Side-chain swaps in an antibody Fv against pullulanase

The target is pullulanase from Bacillales: MEITGHSVEYLEDPFGLLKGERFEFLLDISVDEEDELYSELGTGLRIILSVEDGQQKIVQYNFFEKESGKVLDFELEEDEEEMVLQYCKNNADA

The starting Fv, with heavy (HC) and light (LC) chains each numbered sequentially: VH: QVQLQQSGPRLVRPSQTLSLTCAISGDSISSSGFAGSWIRQSPSRGLEWLGRTYYKSSWYNDYAVSVKSRITVNPDTSRNQFTLQLNSVTPEDTALYYCARDPNPRIPGLLYYWGQGTLVTVSS VL: QSALTQPASVSGSPGQSITISCTGTSSDIGRFDSASWYQQHPDKAPKVLLYDVSDRVSGVSSRFSGSKSGNTASLTISGLQAEDQADYHCSSVDSSNLLVFGGGTKLTVL

Predicted starting complex, target first:
Amino acid sequence: MEITGHSVEYLEDPFGLLKGERFEFLLDISVDEEDELYSELGTGLRIILSVEDGQQKIVQYNFFEKESGKVLDFELEEDEEEMVLQYCKNNADA
Amino acid sequence: QVQLQQSGPRLVRPSQTLSLTCAISGDSISSSGFAGSWIRQSPSRGLEWLGRTYYKSSWYNDYAVSVKSRITVNPDTSRNQFTLQLNSVTPEDTALYYCARDPNPRIPGLLYYWGQGTLVTVSS
Amino acid sequence: QSALTQPASVSGSPGQSITISCTGTSSDIGRFDSASWYQQHPDKAPKVLLYDVSDRVSGVSSRFSGSKSGNTASLTISGLQAEDQADYHCSSVDSSNLLVFGGGTKLTVL
């Protein structure tokens, strides 16, 4: 699976309750047509990234079908999660 | 200081619509990142999140699967409040109902401000 | 039935540490770091103590700590005090991005 693009949004904390900061990434995902993640409508991956004391972690995620918005119940494999986290780290400042 | 004040009937007959209102002071429902939730509590089920309304460029809703066919949560920006409507109630809908304010709709596990609770009984 | 399983009751003596478990599935607790914990005294609304498994809300005592292993989140209260006697509820986000709660645990301080 390859990440072909993204959008990122800073999540507001109007009450000052969160430790650190949170970002929502919407990742564009490209996979082979044989892959179970493949959709003709496009596959996305939503990531909630937590940034606390210079440490980043994924606290929540879901795959989704881009055109329909349908949530796809798939897990990130350990190597996929690591790659996604690194991508989000490199793009949180953009 | 943010405060949530609930109002609505305490007795509702089976098959009718339960309607509750949560009025907000010290904050604007039109604020960026507003999210308002409804939660109920009963001895048999404990706490049960029912749904929310939230603002992100426009108004959106999320509803628990168990009530999705019967629930509506609406903002009322002119009165700075949000409402719960639960249709076709049965005695199993008898519970203590709370409204709560989330800090952000994408971080739902942080319900910080709560209303005082309204005990609603569904009975003939 | 609750989406998350908690023990119905737990007890401890002043000064002891106690742990309350919250067991979900690989589609909620096991998948995400979104577990939260609420304290509820009689006739009061719940009060959020922890979020994101282990992060304390501002003003919450460091005696309250959280962790998770596999599909189980845990709340630990150290240095137990009489005022800790309350109901405790866990919550998590599920795979549909909706909030779910545990059944609650009554803590008695003896």
């Amino acid at each position: 699976m390859e990440i072909t693009g993204h959008s990122v949004e800073y999540l507001e904390d109007p009450f000052g309750l969160l430790k650190g900061e949170r970002f929502e990434f919407l990742l564009d995902i490209s996979v082979d047509e044989e892959d179970e993640l493949y959709s003709e409508l496009g596959t996305g991956l939503r990531i909630i990234l937590s940034v606390e004391d210079g440490q980043q972690k994924i606290v929540q995620y879901n795959f989704f079908e881009k055109e329909s918005g349908k949530v796809l119940d798939f897990e990130l494999e350990e190597d996929e999660e690591e790659m996604v986290l690194q991508y989000c780290k490199n793009n949180a400042d953009a | 200081q943010v405060q949530l004040q609930q109002s609505g009937p305490r007795l509702v007959r089976p098959s009718q619509t339960l309607s509750l209102t949560c009025a907000i002071s010290g904050d604007s429902i039109s604020s960026s990142g507003f999210a308002g939730s409804w939660i109920r509590q009963s001895p048999s089920r404990g706490l049960e999140w029912l749904g929310r309304t939230y603002y992100k460029s426009s108004w959106y809703n999320d509803y628990a699967v168990s009530v999705k066919s019967r629930i509506t949560v609406n903002p009322d920006t002119s009165r700075n409040q949000f409402t719960l409507q639960l249709n076709s109630v049965t005695p199993e809908d008898t519970a203590l109902y709370y409204c709560a304010r989330d800090p952000n709709p994408r971080i739902p596990g942080l319900l910080y401000y709560w209303g005082q609770g309204t005990l609603v009984t569904v009975s003939s | 039935q609750s989406a998350l399983t908690q023990p119905a009751s737990v007890s401890g003596s002043p000064g002891q540490s106690i742990t309350i478990s919250c067991t979900g599935t690989s589609s909620d607790i096991g998948r995400f770091d979104s577990a939260s914990w609420y304290q509820q005294h009689p006739d009061k609304a719940p009060k959020v103590l922890l979020y994101d498994v282990s992060d304390r809300v501002s003003g919450v005592s460091s005696r309250f700590s959280g962790s998770k292993s596999g599909n189980t989140a845990s709340l630990t209260i150290s240095g137990l005090q009489a005022e800790d006697q309350a109901d405790y509820h866990c919550s998590s986000v599920d795979s549909s991005n909706l909030l779910v709660f545990g059944g609650g645990t009554k803590l008695t301080v003896l």

Structures and outcomes alike are computed rather than measured, so every verdict on binding is a prediction from a modeled interface.

Variant 1 is LC F32V+D33W. F32 rests against target Q60 and Y61, while D33 touches target V59 and pairs with its backbone. The swaps are predicted to destabilize the complex, and the starting design remains the incumbent. No reliable pose emerges, so neither the lost ring at 32 nor the added bulk at 33 can be singled out.

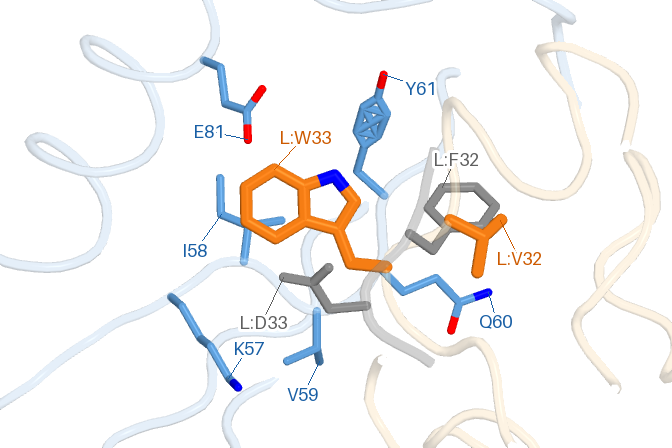
LC F32V+D33W near target V59, Q60 and Y61, with old side chains gray, new ones orange and target residues blue. These views use one predicted model apiece and draw its polar contacts as dashes; some don't hold up in repeat predictions, and the text doesn't count them.

Variant 2, LC F32I+Y51L, replaces the same phenylalanine along with a tyrosine that touches target L18 and hydrogen-bonds to the backbone of L17 and K19. Predicted stability is about the same, and the incumbent stays. I32 has no lasting contact, while L51 keeps only the packing against L18. HC K56 and LC R31 lose salt bridges, but LC V57 and S58 engage target L17, which may help offset the losses.

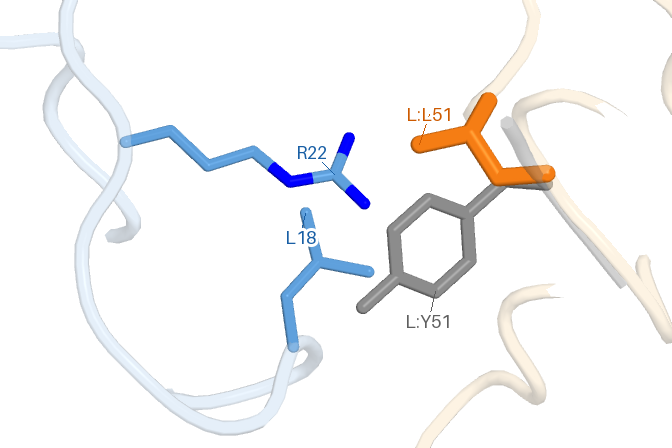
LC Y51L beside target L18 and R22, with the old binder laid onto the new pose.

Variant 3 is LC R31H+Y51M. R31 lies against target Y61 and E75 and forms a salt bridge with D73; Y51 meets the target loop from L17 to K19. A large destabilization is predicted, and the binder cannot be placed with confidence. A shorter, mostly neutral histidine would probably give up the salt bridge, though the methionine may also contribute.

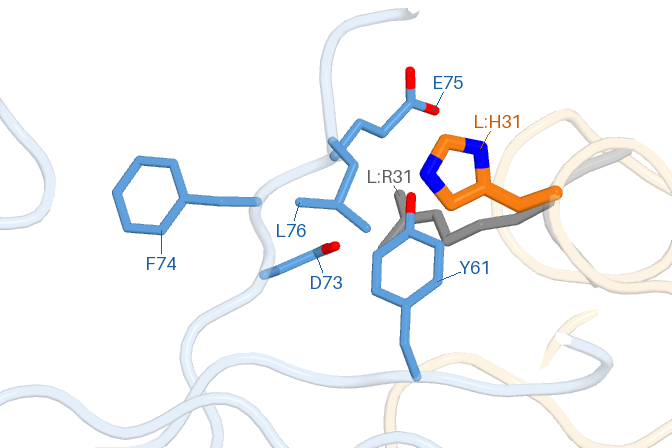
LC R31H near target Y61, D73 and E75, with the variant laid onto the earlier design's pose.

Variant 4, HC K56R+Y112V, changes a lysine paired with target E24 and a tyrosine touching target L17. It is predicted to stabilize the complex and becomes the incumbent. Both new residues keep those contacts. LC S58 gains packing and a backbone hydrogen bond with L17, while LC Y51 loses its bond to that residue. The smaller valine may let the target loop settle differently, but the credit belongs to the pair.

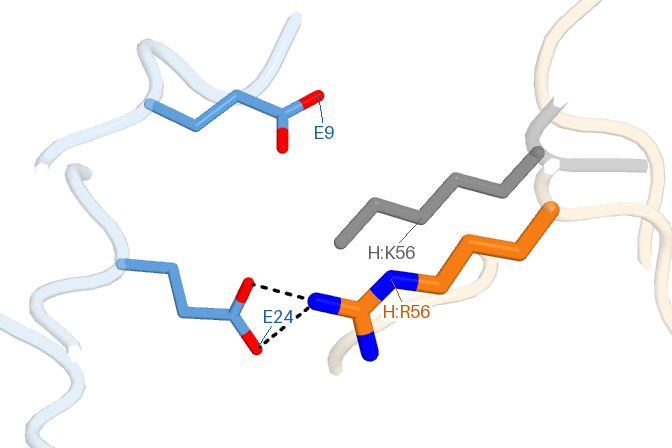
HC K56R beside target E9 and E24.

Variant 5 combines HC R101S + LC S95Y. R101 leans on target F15, and S95 only grazes target V71 and D73. The complex is predicted to be much less stable. With no dependable pose, lost cover over F15 and crowding by the tyrosine are both only guesses.

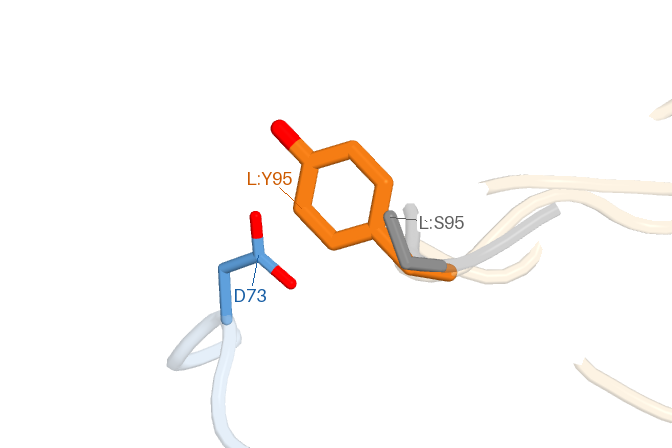
LC S95Y near target D73.

Variant 6 is LC V57S+V93A, where V57 brushes target L17 and V93 sits against target Q60. The pair is predicted to destabilize the complex. S57 makes no lasting contact, A93 scarcely reaches Q60, LC S58 lets go of L17, and HC P103 leaves target F15. Trimming these nonpolar side chains seems to loosen neighboring contacts too.

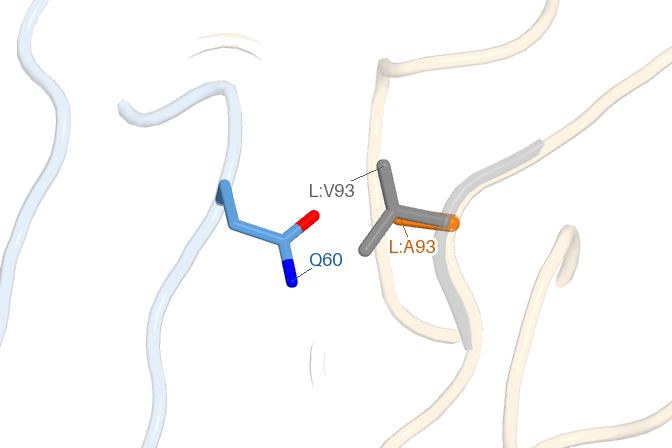
LC V93A beside target Q60.

Variant 7, HC L110W, enlarges a leucine that contacts target L18. The prediction is a less stable complex. Tryptophan reaches both L17 and L18, yet packing is lost between HC P103 and target F15 and between LC D33 and target V59. The large ring probably gains its contact by displacing others.

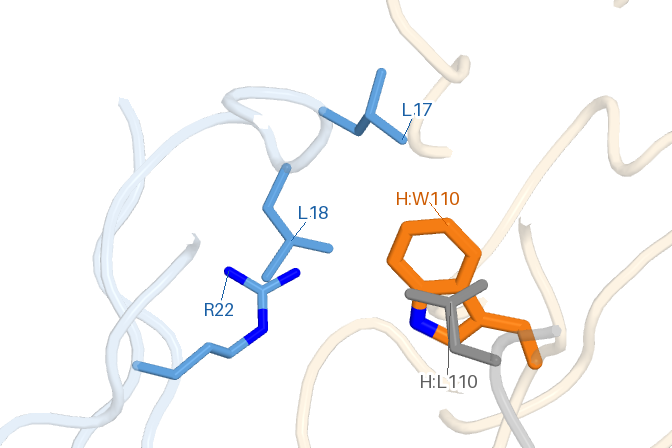
HC L110W near target L17, L18 and R22.

Variant 8 is LC F32L+D55E. F32 covers target Q60 and Y61, and D55 sits close to the similarly charged target E52. These swaps are predicted to destabilize the complex greatly, and no trustworthy pose results. Glutamate retains the unfavorable charge and leucine lacks the flat ring, but there are no contacts to show whether either matters.

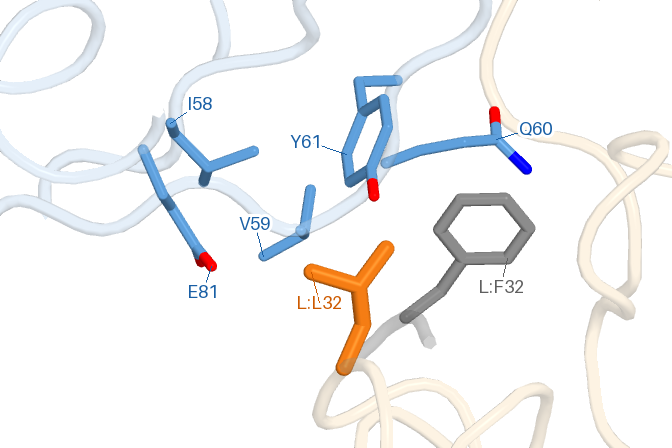
LC F32L near target V59, Q60 and Y61.

Variant 9, LC F32L+D52L, repeats that leucine and replaces an aspartate that forms a salt bridge with target R22 and touches V59. Predicted stability falls sharply, and the pose is again uncertain. Leucine cannot pair with R22, but F32L, shared with the previous variant, is also a plausible cause.

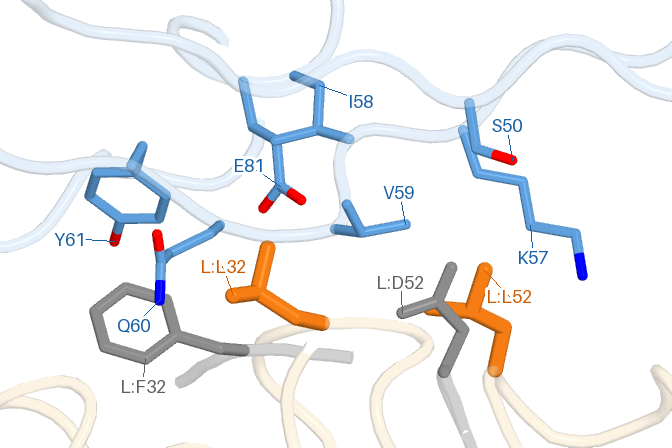
LC F32L+D52L near target K57, V59, Q60 and Y61.

Variant 10 is LC D33N, at the aspartate that touches target V59 and pairs with its backbone. This swap is predicted to stabilize the complex greatly and is carried into the incumbent. N33 keeps the backbone pairing and adds a hydrogen bond to the backbone of target I58. LC D55 gains a salt bridge with target K57, and HC V112 reaches target F15. The likely reason is that an amide can donate a hydrogen bond where a carboxylate cannot, at almost the same size. Shedding negative charge against an acidic target may also help.

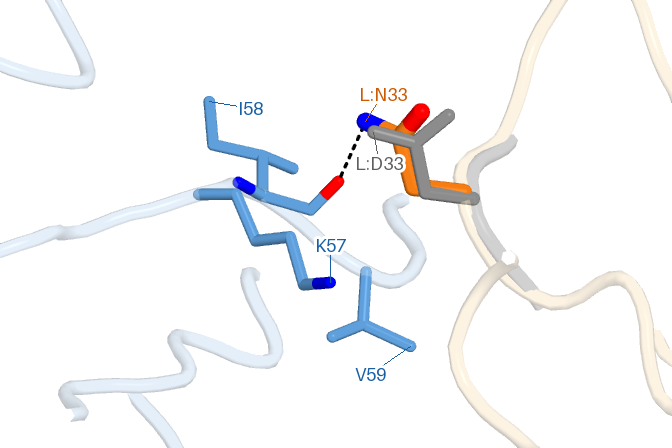
LC D33N beside target K57, I58 and V59.

Variant 11 joins HC N104Y + LC F32I. N104 hydrogen-bonds to the backbone of target E12, and F32 lies on target Q60 and Y61. A large destabilization is predicted. Y104 spreads over target L11, E12, D13, L18 and R22 and bonds to R22, while I32 keeps the old packing. However, the E12 bond disappears, as do the salt bridge from LC R31 to target D73 and the bond from LC N97 to Q60. Broader packing apparently does not repay these polar losses.

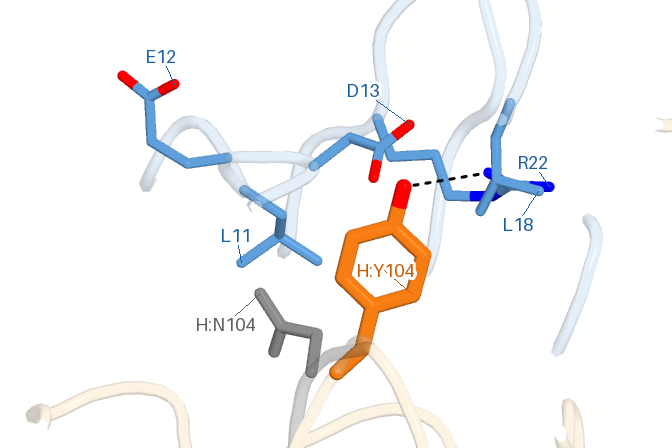
HC N104Y among target L11, E12, D13, L18 and R22.

Variant 12 is HC R106Y + LC N33D. R106 forms salt bridges with target E9 and E24, touches L11 and makes a backbone hydrogen bond to R46; N33 bonds to target I58 and V59. Together the swaps are predicted to destabilize the complex. Y106 keeps L11 and R46 and hydrogen-bonds to E9, but the salt bridges vanish, and D33 loses the I58 bond. Either loss could account for the result.

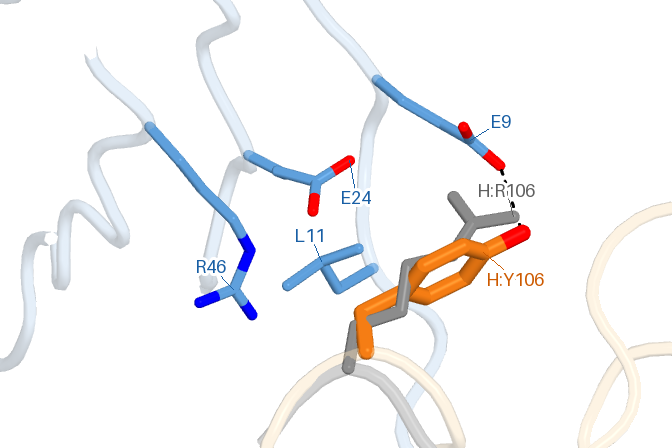
HC R106Y near target E9, L11, E24 and R46.

Variant 13, LC V57A, shortens a valine that only skims target L17. Predicted stability drops. Alanine has no persistent contact, and HC V112 comes away from target F15, suggesting that even a light touch helps position this target loop.

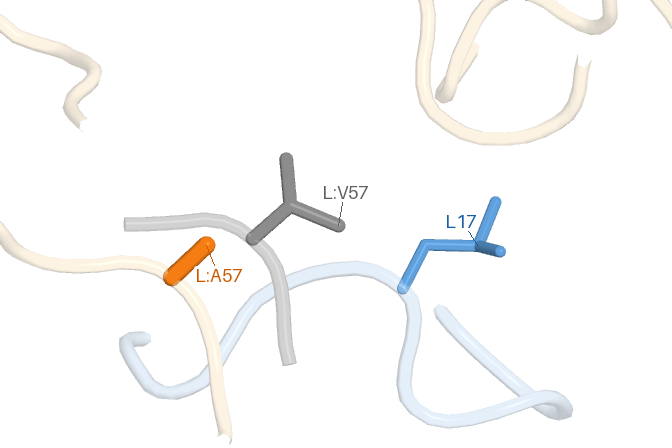
LC V57A beside target L17.

Variant 14 is HC R56H+P108I. R56 pairs with target E24 but lies near the positive target R46, and P108 rests on target Q60. The combination is predicted to stabilize the complex and takes over as the incumbent. H56 hydrogen-bonds to target E9, while I108 hardly meets Q60. HC P103 shifts from target F15 to L18, LC V57 settles onto target L17, and LC D52 loses its salt bridge with target R22. Relief of charge repulsion and a reshaped HC loop are both plausible, and neither swap is tested alone.

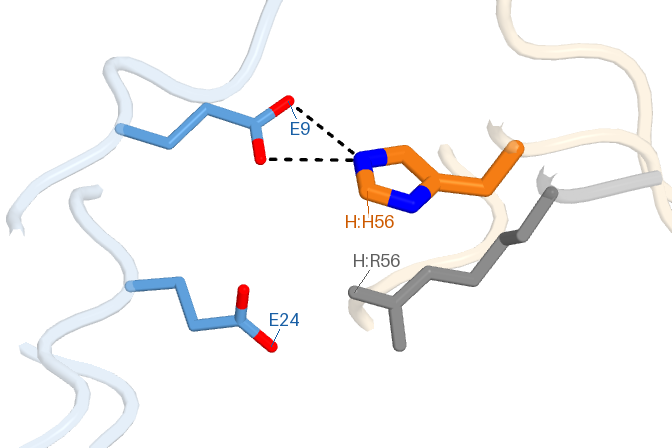
HC R56H beside target E9 and E24.

Variant 15 applies LC V57A to this incumbent, in which the valine sits against target L17. The swap is predicted to destabilize the complex. A57 loses that contact, and so go the links from LC S58 to the L17 backbone, HC V112 to target F15 and HC H56 to target E9. LC D52 regains its salt bridge, apparently too little to replace the valine's support.

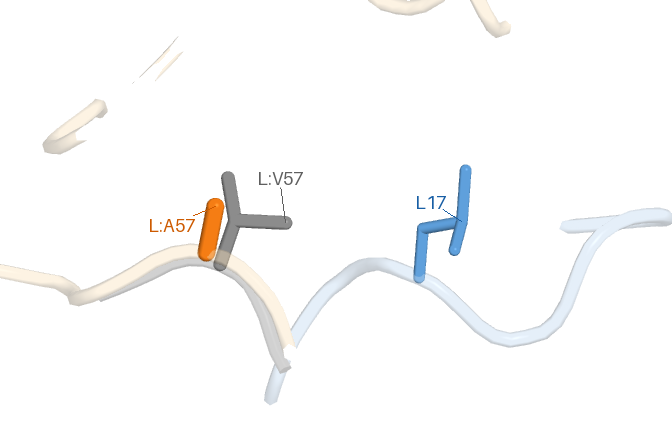
LC V57A next to target L17.

Variant 16 is HC R106Y+V112Y. R106 pairs with target E24, touches L11 and bonds through backbone to the like-charged R46; V112 contacts target F15 and L17. The modeled complex is far less stable. Y106 packs against target E9, L11 and E24 without a salt bridge, Y112 keeps only L17, and HC D27 also leaves F15. Lost charge pairing and poorer cover of F15 probably outweigh new polar contacts on the LC.

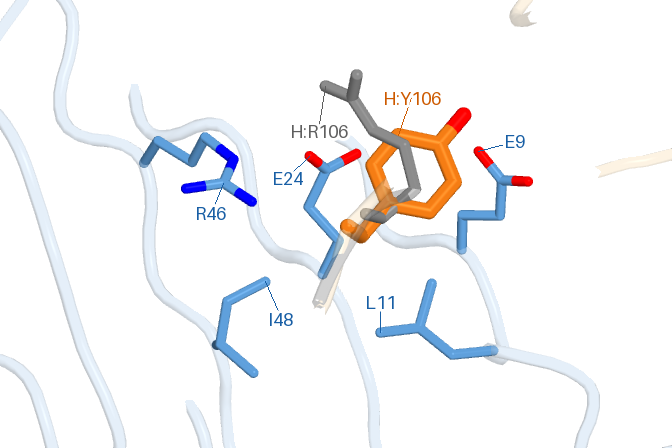
HC R106Y among target E9, L11, E24, R46 and I48.

Variant 17, LC F32Y, adds a hydroxyl to the ring lying on target Q60 and Y61. It is predicted to leave stability essentially unchanged, so the incumbent stays. Tyrosine preserves the packing and hydrogen-bonds to the Y61 backbone, a gain that may merely repay the cost of taking the hydroxyl out of water.

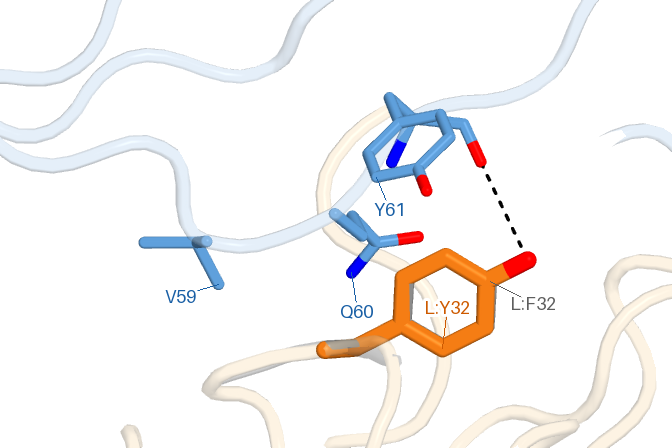
LC F32Y beside target V59, Q60 and Y61.

The best design is variant 14, which carries HC K56H+P108I+Y112V and LC D33N relative to the start. Its interface is modeled with confidence, and its complex is predicted to be far more stable than the starting one. Its sequence is: VH: QVQLQQSGPRLVRPSQTLSLTCAISGDSISSSGFAGSWIRQSPSRGLEWLGRTYYHSSWYNDYAVSVKSRITVNPDTSRNQFTLQLNSVTPEDTALYYCARDPNPRIIGLLVYWGQGTLVTVSS VL: QSALTQPASVSGSPGQSITISCTGTSSDIGRFNSASWYQQHPDKAPKVLLYDVSDRVSGVSSRFSGSKSGNTASLTISGLQAEDQADYHCSSVDSSNLLVFGGGTKLTVL

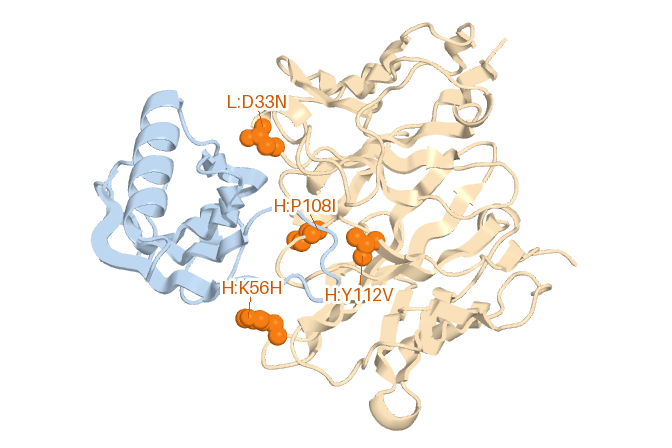
The whole final complex, with the target pale blue, the binder pale orange and side chains that differ from the start as orange spheres.

The predictions favor a binder that fits closely around the target's hydrophobic F15, L17 and L18, using HC R101, P103, L110, V112 and Y113 with LC Y51, V57 and S58. Medium-sized nonpolar side chains suit this patch: valine is favored over alanine at LC 57, and leucine over tryptophan at HC 110. Valine at HC 112 fits the pattern, though its evidence comes from paired swaps.

Along the target strand from K57 to N62, the clearest preference is a neutral amide at LC 33 that can bond to the backbone. Phenylalanine and tyrosine serve about equally at LC 32, whereas aliphatic replacements, always tried with another swap, never improve the prediction. Paired swaps also tentatively favor arginine at HC 106 and LC 31 opposite target E24 and D73, asparagine at HC 104 against the target E12 backbone, and histidine at HC 56 near target E9 and R46. The predictions argue against an acid at LC 33, against giving up those arginines, and against bulky rings that win local contacts while disturbing the rest of the interface.